Scientist: The target is subunit IIA of a PTS lactose/cellobiose transporter from Erysipelotrichaceae: MEALENVSFQIISYAGSAKAKCYEALQAVKAGDFEKAELLLKEGQELFIEAHKVHTQLIQKEANNEAVTPTLLLIHAEDQLMNAEISREYLLEIIALQKEVAQLKKEK

The starting design is a nanobody: QVQLQESGGGLVQPGGSLRLSCAASGSTFSDYFMGWYRQPPGKQREWVATISTLGQPFYADSVKGRFAISRDNAKNTVYLQMNDLKPEDTAVYYCNAAKGLASSWGQGTQVTVSS

Structure prediction before any mutation:
């Protein structure tokens, strides 16, 4: 009960922080600072990994005969985890495109 | 509901390698987080590796750098390449498929690392 609530908050916190790093990276891309964007994406990836590790605690509890009752908080945590993953994937594609455009401008 | 079937377990000497496979049927595989868990003798089931719906892998610290998880959505299969195996890797290995709050398990495949 308290453990499930703590795990849900940890997922929300790590996923939220990972997403924030992705948005900061987007701002760095818009400013042309691709090195800063890469660093921020790496930091966001590490936070996303932590969110997944916490999420596996729920799967382990269920596998070890500890019931997991769905709550609105847990459902929200699942939404935030997926949102962070998708946001990162699209941002990586945008960064790749921006780098290609910058290179093409140099080549004329 | 997804059904999972593990294969590829066996007996191997320390330092050896094995590749586990988990074939999924009965549902849309691409929507699932796929994972490997293991249960060592006399211990509780513990997480080993997960691969996200978008193909991003995650590992427990004890296997990082030695194990590699991958998925092939066209074949509805997840793999666990296990290298540099150690006696403490001896366990029944279980495949897990998770979607939202739902989770499914295979029946397990035995991996034994013994000199």
């Amino acid at each position: 009960m308290e453990a499930l609530e703590n795990v849900s908050f940890q997922i929300i916190s790590y996923a939220g922080s990972a997403k924030a790093k992705c948005y900061e990276a987007l701002q760095a891309v818009k400013a042309g600072d691709f090195e800063k964007a890469e660093l921020l994406l790496k930091e966001g990836q590490e936070l996303f990994i932590e969110a997944h590790k916490v999420h596996t605690q729920l799967i382990q509890k269920e596998a070890n005969n500890e019931a997991v009752t769905p709550t609105l908080l847990l459902i929200h945590a699942e939404d935030q985890l997926m949102n962070a993953e998708i946001s990162r994937e699209y941002l990586l594609e945008i960064i790749a495109l921006q780098k290609e455009v910058a290179q093409l401008k140099k080549e004329k | 509901q997804v059904q999972l079937q593990e294969s590829g377990g066996g007996l191997v000497q320390p330092g050896g390698s094995l590749r586990l496979s988990c074939a999924a049927s009965g549902s849309t595989f691409s929507d699932y987080f796929m994972g490997w868990y293991r249960q060592p003798p006399g211990k509780q089931r513990e997480w080993v590796a997960t691969i996200s719906t978008l193909g991003q892998p995650f590992y427990a610290d004890s296997v990082k750098g030695r194990f590699a998880i991958s998925r092939d959505n066209a074949k509805n299969t997840v793999y666990l390449q296990m290298n540099d195996l150690k006696p403490e890797d001896t366990a029944v290995y279980y495949c897990n498929a998770a979607k939202g709050l739902a989770s499914s398990w295979g029946q397990g495949t035995q991996v034994t690392v013994s000199s």

How does it sit on the target?

Colleague: It lies across a mostly helical surface. All structures and binding outcomes here are computed from modelled interfaces, not measured. Numbering runs sequentially along each chain, without an antibody scheme.

The binder's Phe33, in CDR1, rests on target His52 and Met82. CDR2 reaches from target Gln45, Phe48 and Ile49 across to Glu85 and Glu89, while Leu101 in CDR3 meets target Pro70, Leu74 and Glu78. The framework takes part too, with Tyr37, Trp47 and Trp105 covering the area around target Ile59 and Gln60.

Scientist: What is the expected affinity change for the F33H variant?

Colleague: None to speak of, so the starting design stays. Histidine keeps the contact with target His52, gives up Met82 and forms a hydrogen bond to Glu85. The polar gain may simply offset the nonpolar loss.

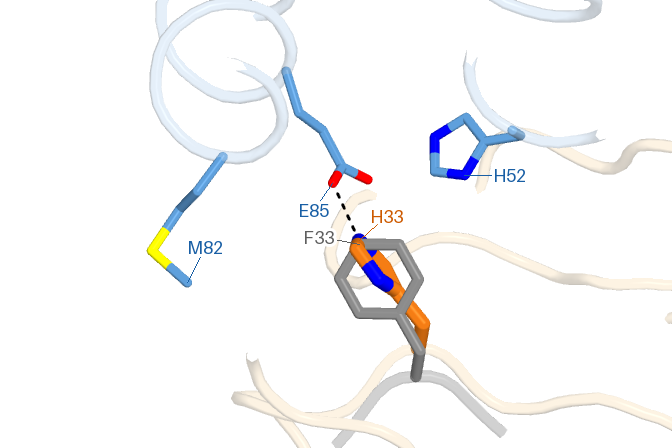
F33H, with the old side chain in gray, the new one in orange, and target His52, Met82 and Glu85 in blue. Here and below, any dashes link polar atoms that lie close in one sampled model; the text follows the consensus of the predictions, so the two can differ.

Scientist: Does F58L, in CDR2, leave binding intact?

Colleague: Yes, and it improves predicted binding, making this the best design so far. Phenylalanine lay against target Phe48, Ile49 and His52; leucine lies against His52 and Lys53. Binder Asp61 loses its salt bridge to target Lys53, but binder Thr50 gains a hydrogen bond to target Thr56, and binder Phe33 reaches target Leu81. The smaller side chain may let its neighbors settle more snugly.

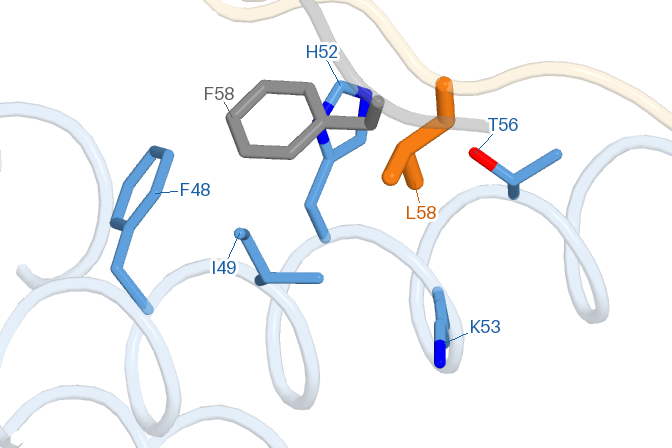
F58L beside target Phe48, Ile49, His52, Lys53 and Thr56.

Scientist: With Leu58 in the binder, how do you rate F33H?

Colleague: Harmful, the predictions say, so Phe33 stays. Here phenylalanine touches target His52, His55 and Leu81. Histidine hydrogen-bonds to His52 and Glu85 but leaves the other two, and binder Leu54 loses its hold on target Glu85. The new bonds seem to come at the expense of existing contacts.

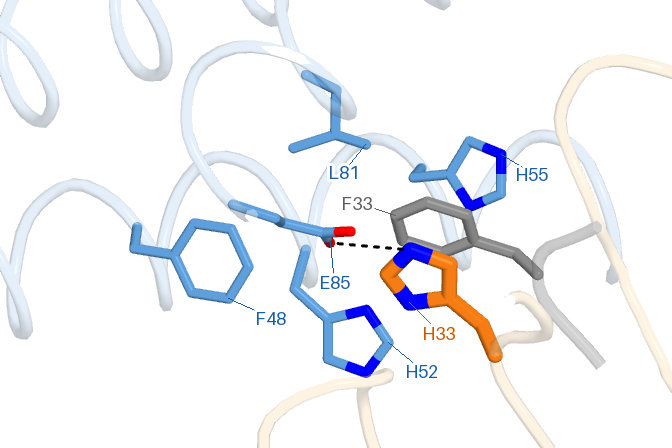
F33H with target Phe48, His52, His55, Leu81 and Glu85.

Scientist: Does F33W+T53H make this a better binder?

Colleague: No, a far worse one in the predictions. Tryptophan keeps target His52 but trades His55 and Leu81 for Glu85, which the new CDR2 histidine also bonds, as threonine did. Binder Thr50 loses its hydrogen bonds to target His52 and Thr56. The added bulk may shift the binder, though neither swap can be blamed alone.

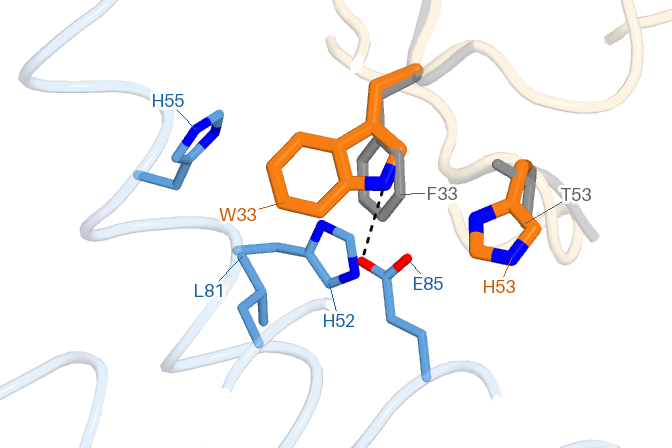
F33W+T53H, with the old binder laid onto the new pose, near target His52, His55, Leu81 and Glu85.

Scientist: Where does T50Y+L58Y land relative to the best design so far?

Colleague: Far below it, as modelled. In CDR2, Thr50 hydrogen-bonded to target His52 and Thr56, and Leu58 leaned on target His52 and Lys53. The variant cannot be placed reliably, so its contacts are unknown. Two tyrosines may be too large to sit so close to that helix.

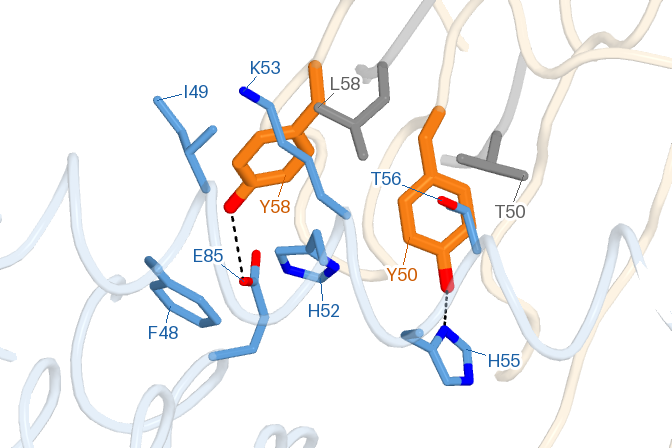
T50Y+L58Y among target residues including His52, Lys53 and Thr56.

Scientist: Assess whether S52N+Q56M, both in CDR2, damages binding.

Colleague: It doesn't; predicted binding improves, and both swaps are kept. Serine touched target Phe48 and hydrogen-bonded to Glu85, whereas asparagine nestles against target His52 and Glu85. Methionine gives up glutamine's hydrogen bond to target Gln45 and stretches along Gln45, Phe48 and Arg88, with a backbone hydrogen bond to His52. Binder Leu54 also gains target Phe48 and Arg88. A flexible nonpolar chain plausibly suits this aromatic patch, but the credit belongs to the pair.

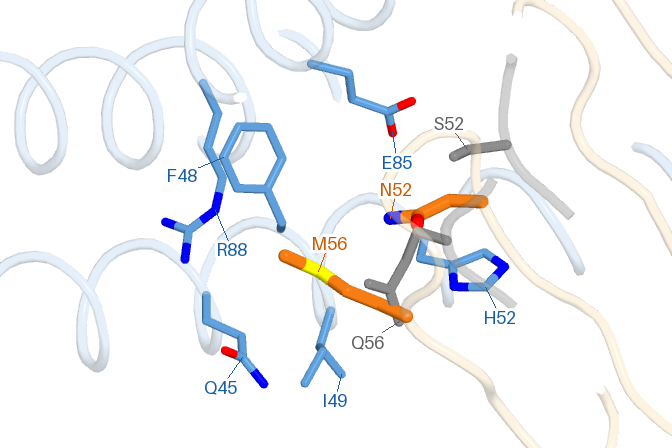
S52N+Q56M with target Gln45, Phe48, Ile49, His52, Glu85 and Arg88.

Scientist: What affinity change is expected from F33N+T53A?

Colleague: A large predicted decrease. The swaps remove a ring that covered target His52, His55, Leu81 and Glu85, and a threonine that hydrogen-bonded to Glu85. No trustworthy arrangement emerges, so it is only an inference that the smaller residues leave too little support.

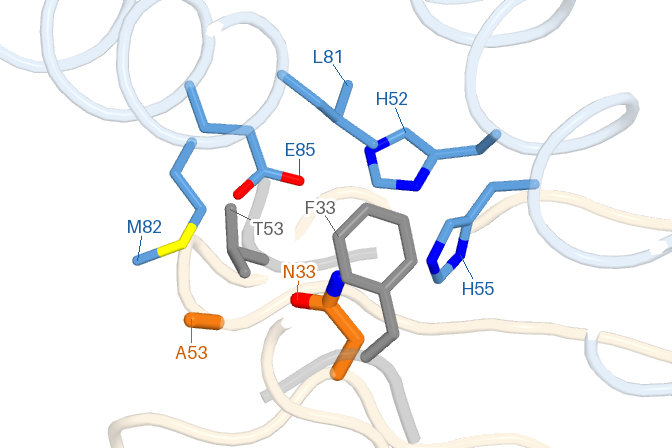
F33N+T53A near target His52, His55, Leu81, Met82 and Glu85.

Scientist: Is binding left intact by F33P?

Colleague: No, it impairs modelled binding. Of the phenyl ring's partners, proline retains only target His55. Binder Thr50 loses its bond to target His52, and framework Gln44 and Arg45 let go of target Asn64. Despite some gains elsewhere, proline probably fills this site too poorly.

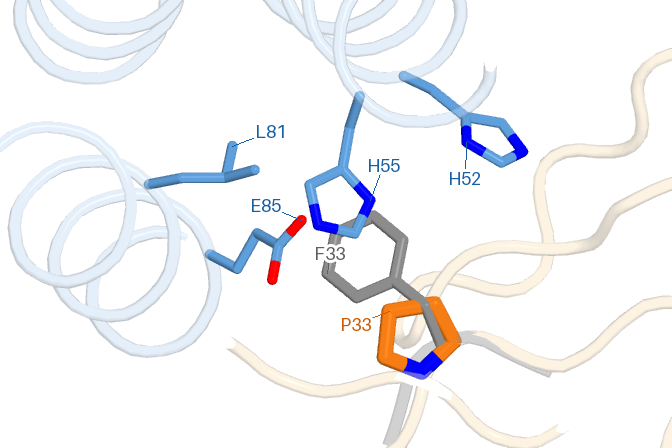
F33P facing target His52, His55, Leu81 and Glu85.

Scientist: Rate M56V+G100R as a modification.

Colleague: Most likely very harmful, by the predictions. Valine only grazes target Gln45, Ile49 and Arg88, and both it and binder Leu54 are now out of contact with target Phe48. In CDR3, where glycine hardly met the target, arginine forms a salt bridge to target Asp79. That apparently cannot offset the thinner CDR2 packing, although arginine may carry its own cost.

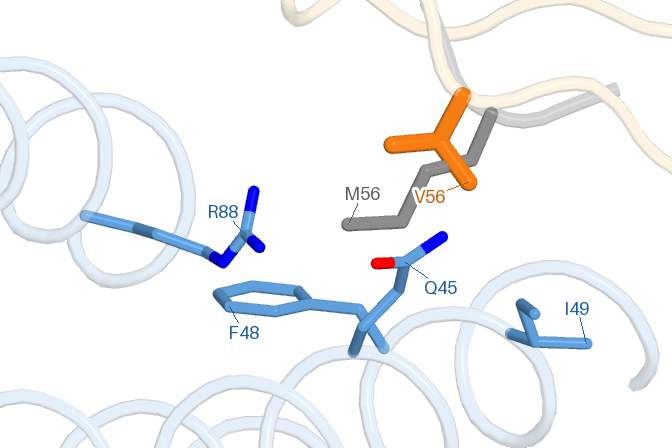
M56V beside target Gln45, Phe48, Ile49 and Arg88.

Scientist: Do we get a better binder with I51H+G100T?

Colleague: No, a much worse one is predicted. Ile51 in CDR2 only brushed target His52, and histidine finds no lasting partner. Threonine adds what glycine lacked: contact with target Leu74 and Ile75, and hydrogen bonds to Glu78. Yet binder Thr50 loses its bonds to target His52 and Thr56. Either swap might be disturbing the center of the interface.

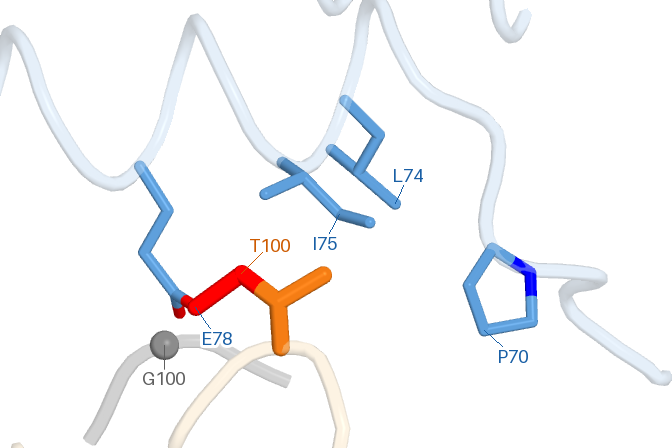
G100T with target Pro70, Leu74, Ile75 and Glu78.

Scientist: Where does T50Y+L58F fall against the best design so far?

Colleague: Far below it in predicted binding. There is no dependable pose to show what replaces the old contacts with target His52, Lys53 and Thr56. Both variants carrying T50Y fare badly, which casts suspicion on it, but both also put a ring at binder position 58.

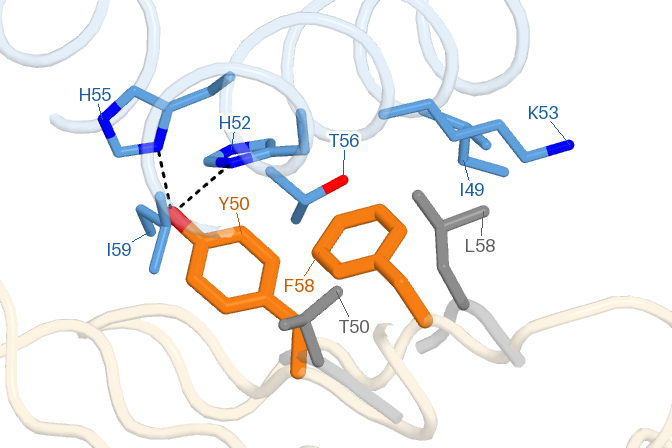
T50Y+L58F along target Ile49, His52, Lys53, His55, Thr56 and Ile59.

Scientist: Does T53N+M56D damage binding to the target?

Colleague: It does; computed binding suffers greatly. Asparagine loses threonine's hydrogen bond to target Glu85. Aspartate bonds to target Gln45 and forms a salt bridge with Arg88, but lacks methionine's contact with Phe48. Binder Asn52 and Leu54 lose packing too. Covering target Phe48 may matter more than pairing charges, though the swaps aren't separated.

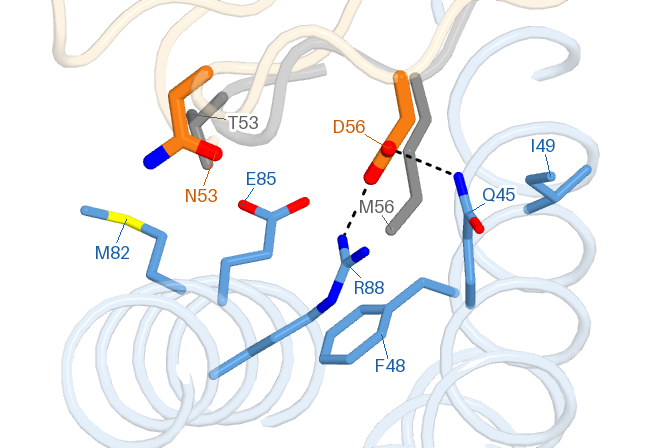
T53N+M56D among target residues including Gln45, Phe48, Glu85 and Arg88.

Scientist: How is L54M expected to change affinity?

Colleague: A decrease is predicted. This CDR2 leucine touches target Phe48, Glu85, Arg88 and Glu89. Methionine keeps all but Glu89, and binder Asn52 slips off target Glu85. Both side chains are nonpolar, so leucine's branched shape may be the better fit.

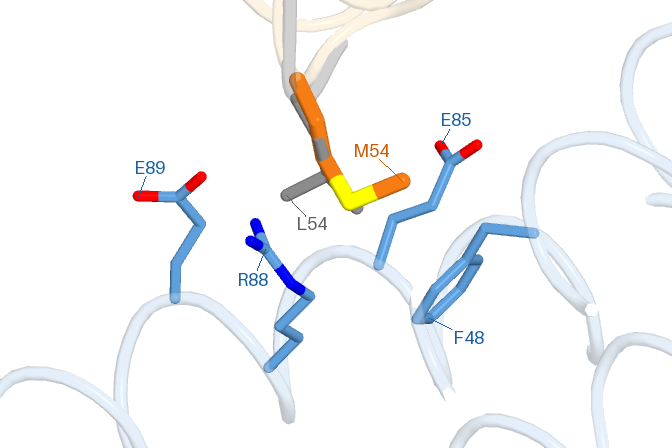
L54M against target Phe48, Glu85, Arg88 and Glu89.

Scientist: Now that the binder carries Asn52, Met56 and Leu58, does F33H leave binding intact?

Colleague: Yes, and predicted binding improves, so this becomes the best design so far. Histidine keeps target His55 and Glu85, leaves His52 and Leu81, and adds a hydrogen bond to Glu85, from which binder Asn52 withdraws.

That bond also formed when this swap was neutral and when it was harmful, so it cannot be the whole explanation. Perhaps, with binder Ser52 no longer bonding to target Glu85, histidine has less competition for the carboxylate. A swap's value can depend on its neighbors.

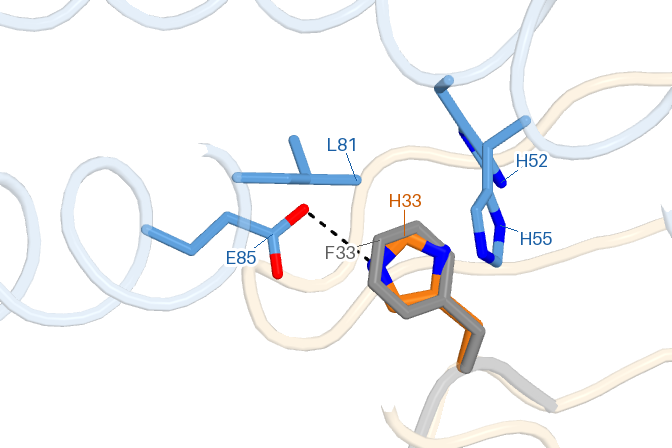
F33H amid target His52, His55, Leu81 and Glu85.

Scientist: How would you rate K99R, in CDR3?

Colleague: Most likely neutral, going by the predictions, so Lys99 stays. Lysine and arginine both rest on target Met82, presumably through the carbon chain each has beneath its charged tip.

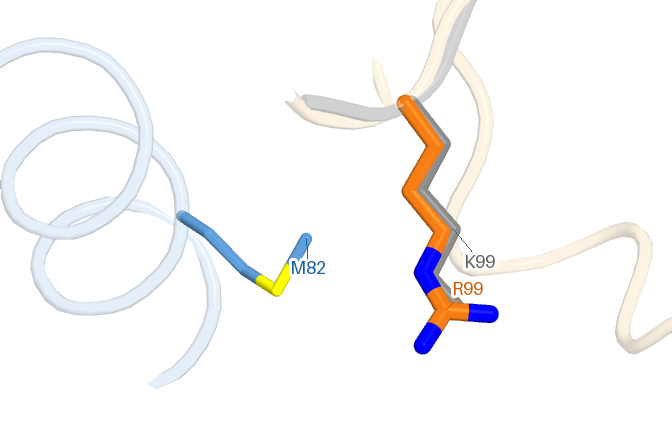
K99R next to target Met82.

Scientist: Does L58E+K99F make it a better binder?

Colleague: No, it is expected to be far worse. Glutamate keeps leucine's contacts with target His52 and Lys53 and adds Ile49, while phenylalanine stays on target Met82. The contacts don't explain the drop. One possibility is the cost of partly burying a charge where leucine sat.

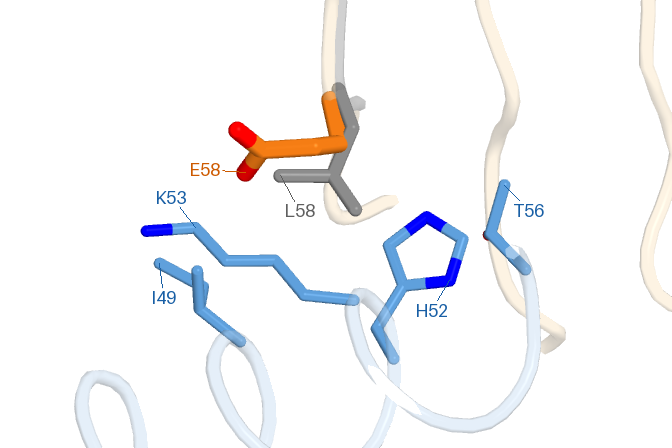
L58E with target Ile49, His52, Lys53 and Thr56.

Scientist: Where does S103V stand relative to the best design so far?

Colleague: On par, as computed, and it isn't adopted. The CDR3 serine hydrogen-bonds to target Glu62, whereas valine merely skims target Ile59. That bond seems to contribute little, perhaps because water can replace it.

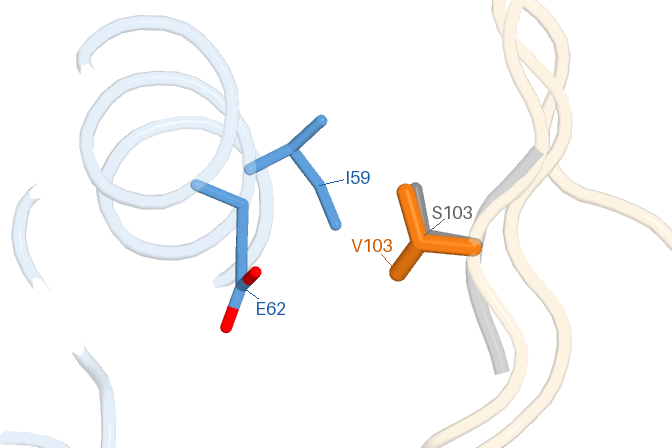
S103V near target Ile59 and Glu62.

Scientist: Assess whether L101F damages binding.

Colleague: It doesn't; predicted binding is stable, and Leu101 is retained. Leucine meets target Pro70, Leu74 and Ile75, while phenylalanine meets only Pro70 and Leu74. This nonpolar patch appears to accept a larger side chain without rewarding it.

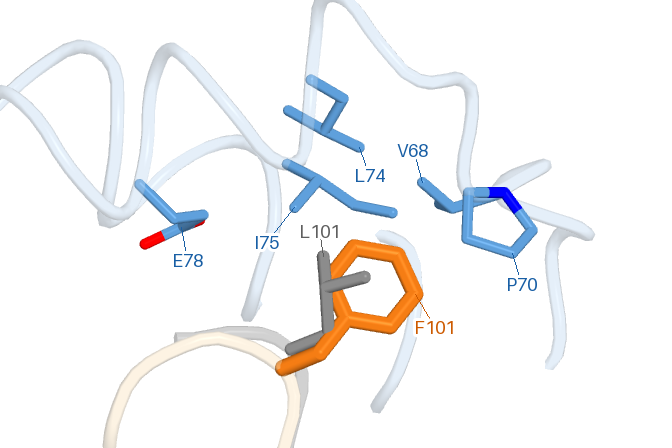
L101F beside target Val68, Pro70, Leu74, Ile75 and Glu78.

Scientist: What is the expected affinity change for N52T?

Colleague: A large decrease in predicted affinity. Threonine touches target His52 just as asparagine did, but binder His33 loses target His55 and Glu85, hydrogen bond included. Binder Lys64 also comes near the like charge of target Lys53. Threonine branches close to the backbone and may push His33 out of position.

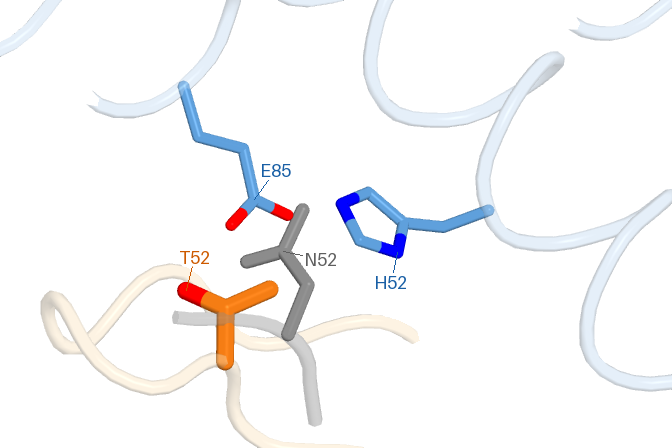
N52T with target His52 and Glu85.

Scientist: Which design is best overall?

Colleague: The one carrying F33H+S52N+Q56M+F58L, which has a confidently modelled interface and is predicted to bind far better than the start: QVQLQESGGGLVQPGGSLRLSCAASGSTFSDYHMGWYRQPPGKQREWVATINTLGMPLYADSVKGRFAISRDNAKNTVYLQMNDLKPEDTAVYYCNAAKGLASSWGQGTQVTVSS

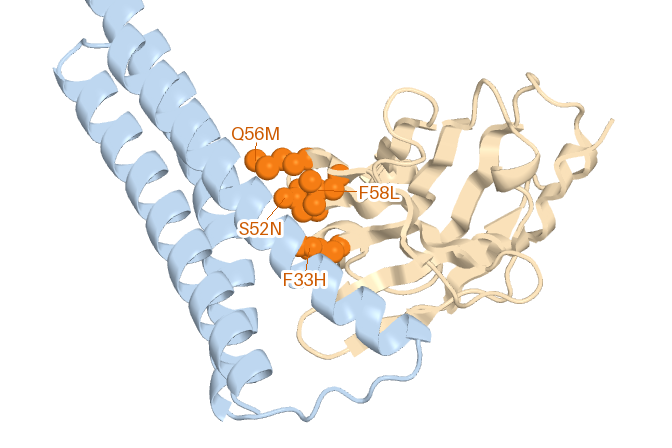
The whole final complex, with the target in pale blue, the binder in pale orange and the side chains changed by F33H+S52N+Q56M+F58L as orange spheres.

Scientist: So what does this target want from a binder?

Colleague: The predictions favor a close fit of CDR1 and CDR2 around target Phe48, His52 and Glu85, with the framework aromatics lying over target Ile59 and Gln60. On the binder's polar side, they favor Thr50 bonding to target His52 and Thr56, Thr53 bonding to target Glu85, and asparagine at position 52. Histidine at 33 is preferred only once Asn52 and Met56 are present. On the nonpolar side, they favor a branched Leu54 and a long Met56 over target Phe48, and leucine over phenylalanine at binder position 58. CDR3 tolerates modest swaps at 99, 101 and 103 without gaining from them.

They disfavor proline at binder position 33, threonine at 52 and methionine at 54. With less certainty, since these swaps come in pairs, they also argue against rings at 50, short or charged residues at 56, a charge at 58, and replacing Thr53 or Gly100. A new salt bridge or hydrogen bond is not expected to help if the central contacts loosen with it.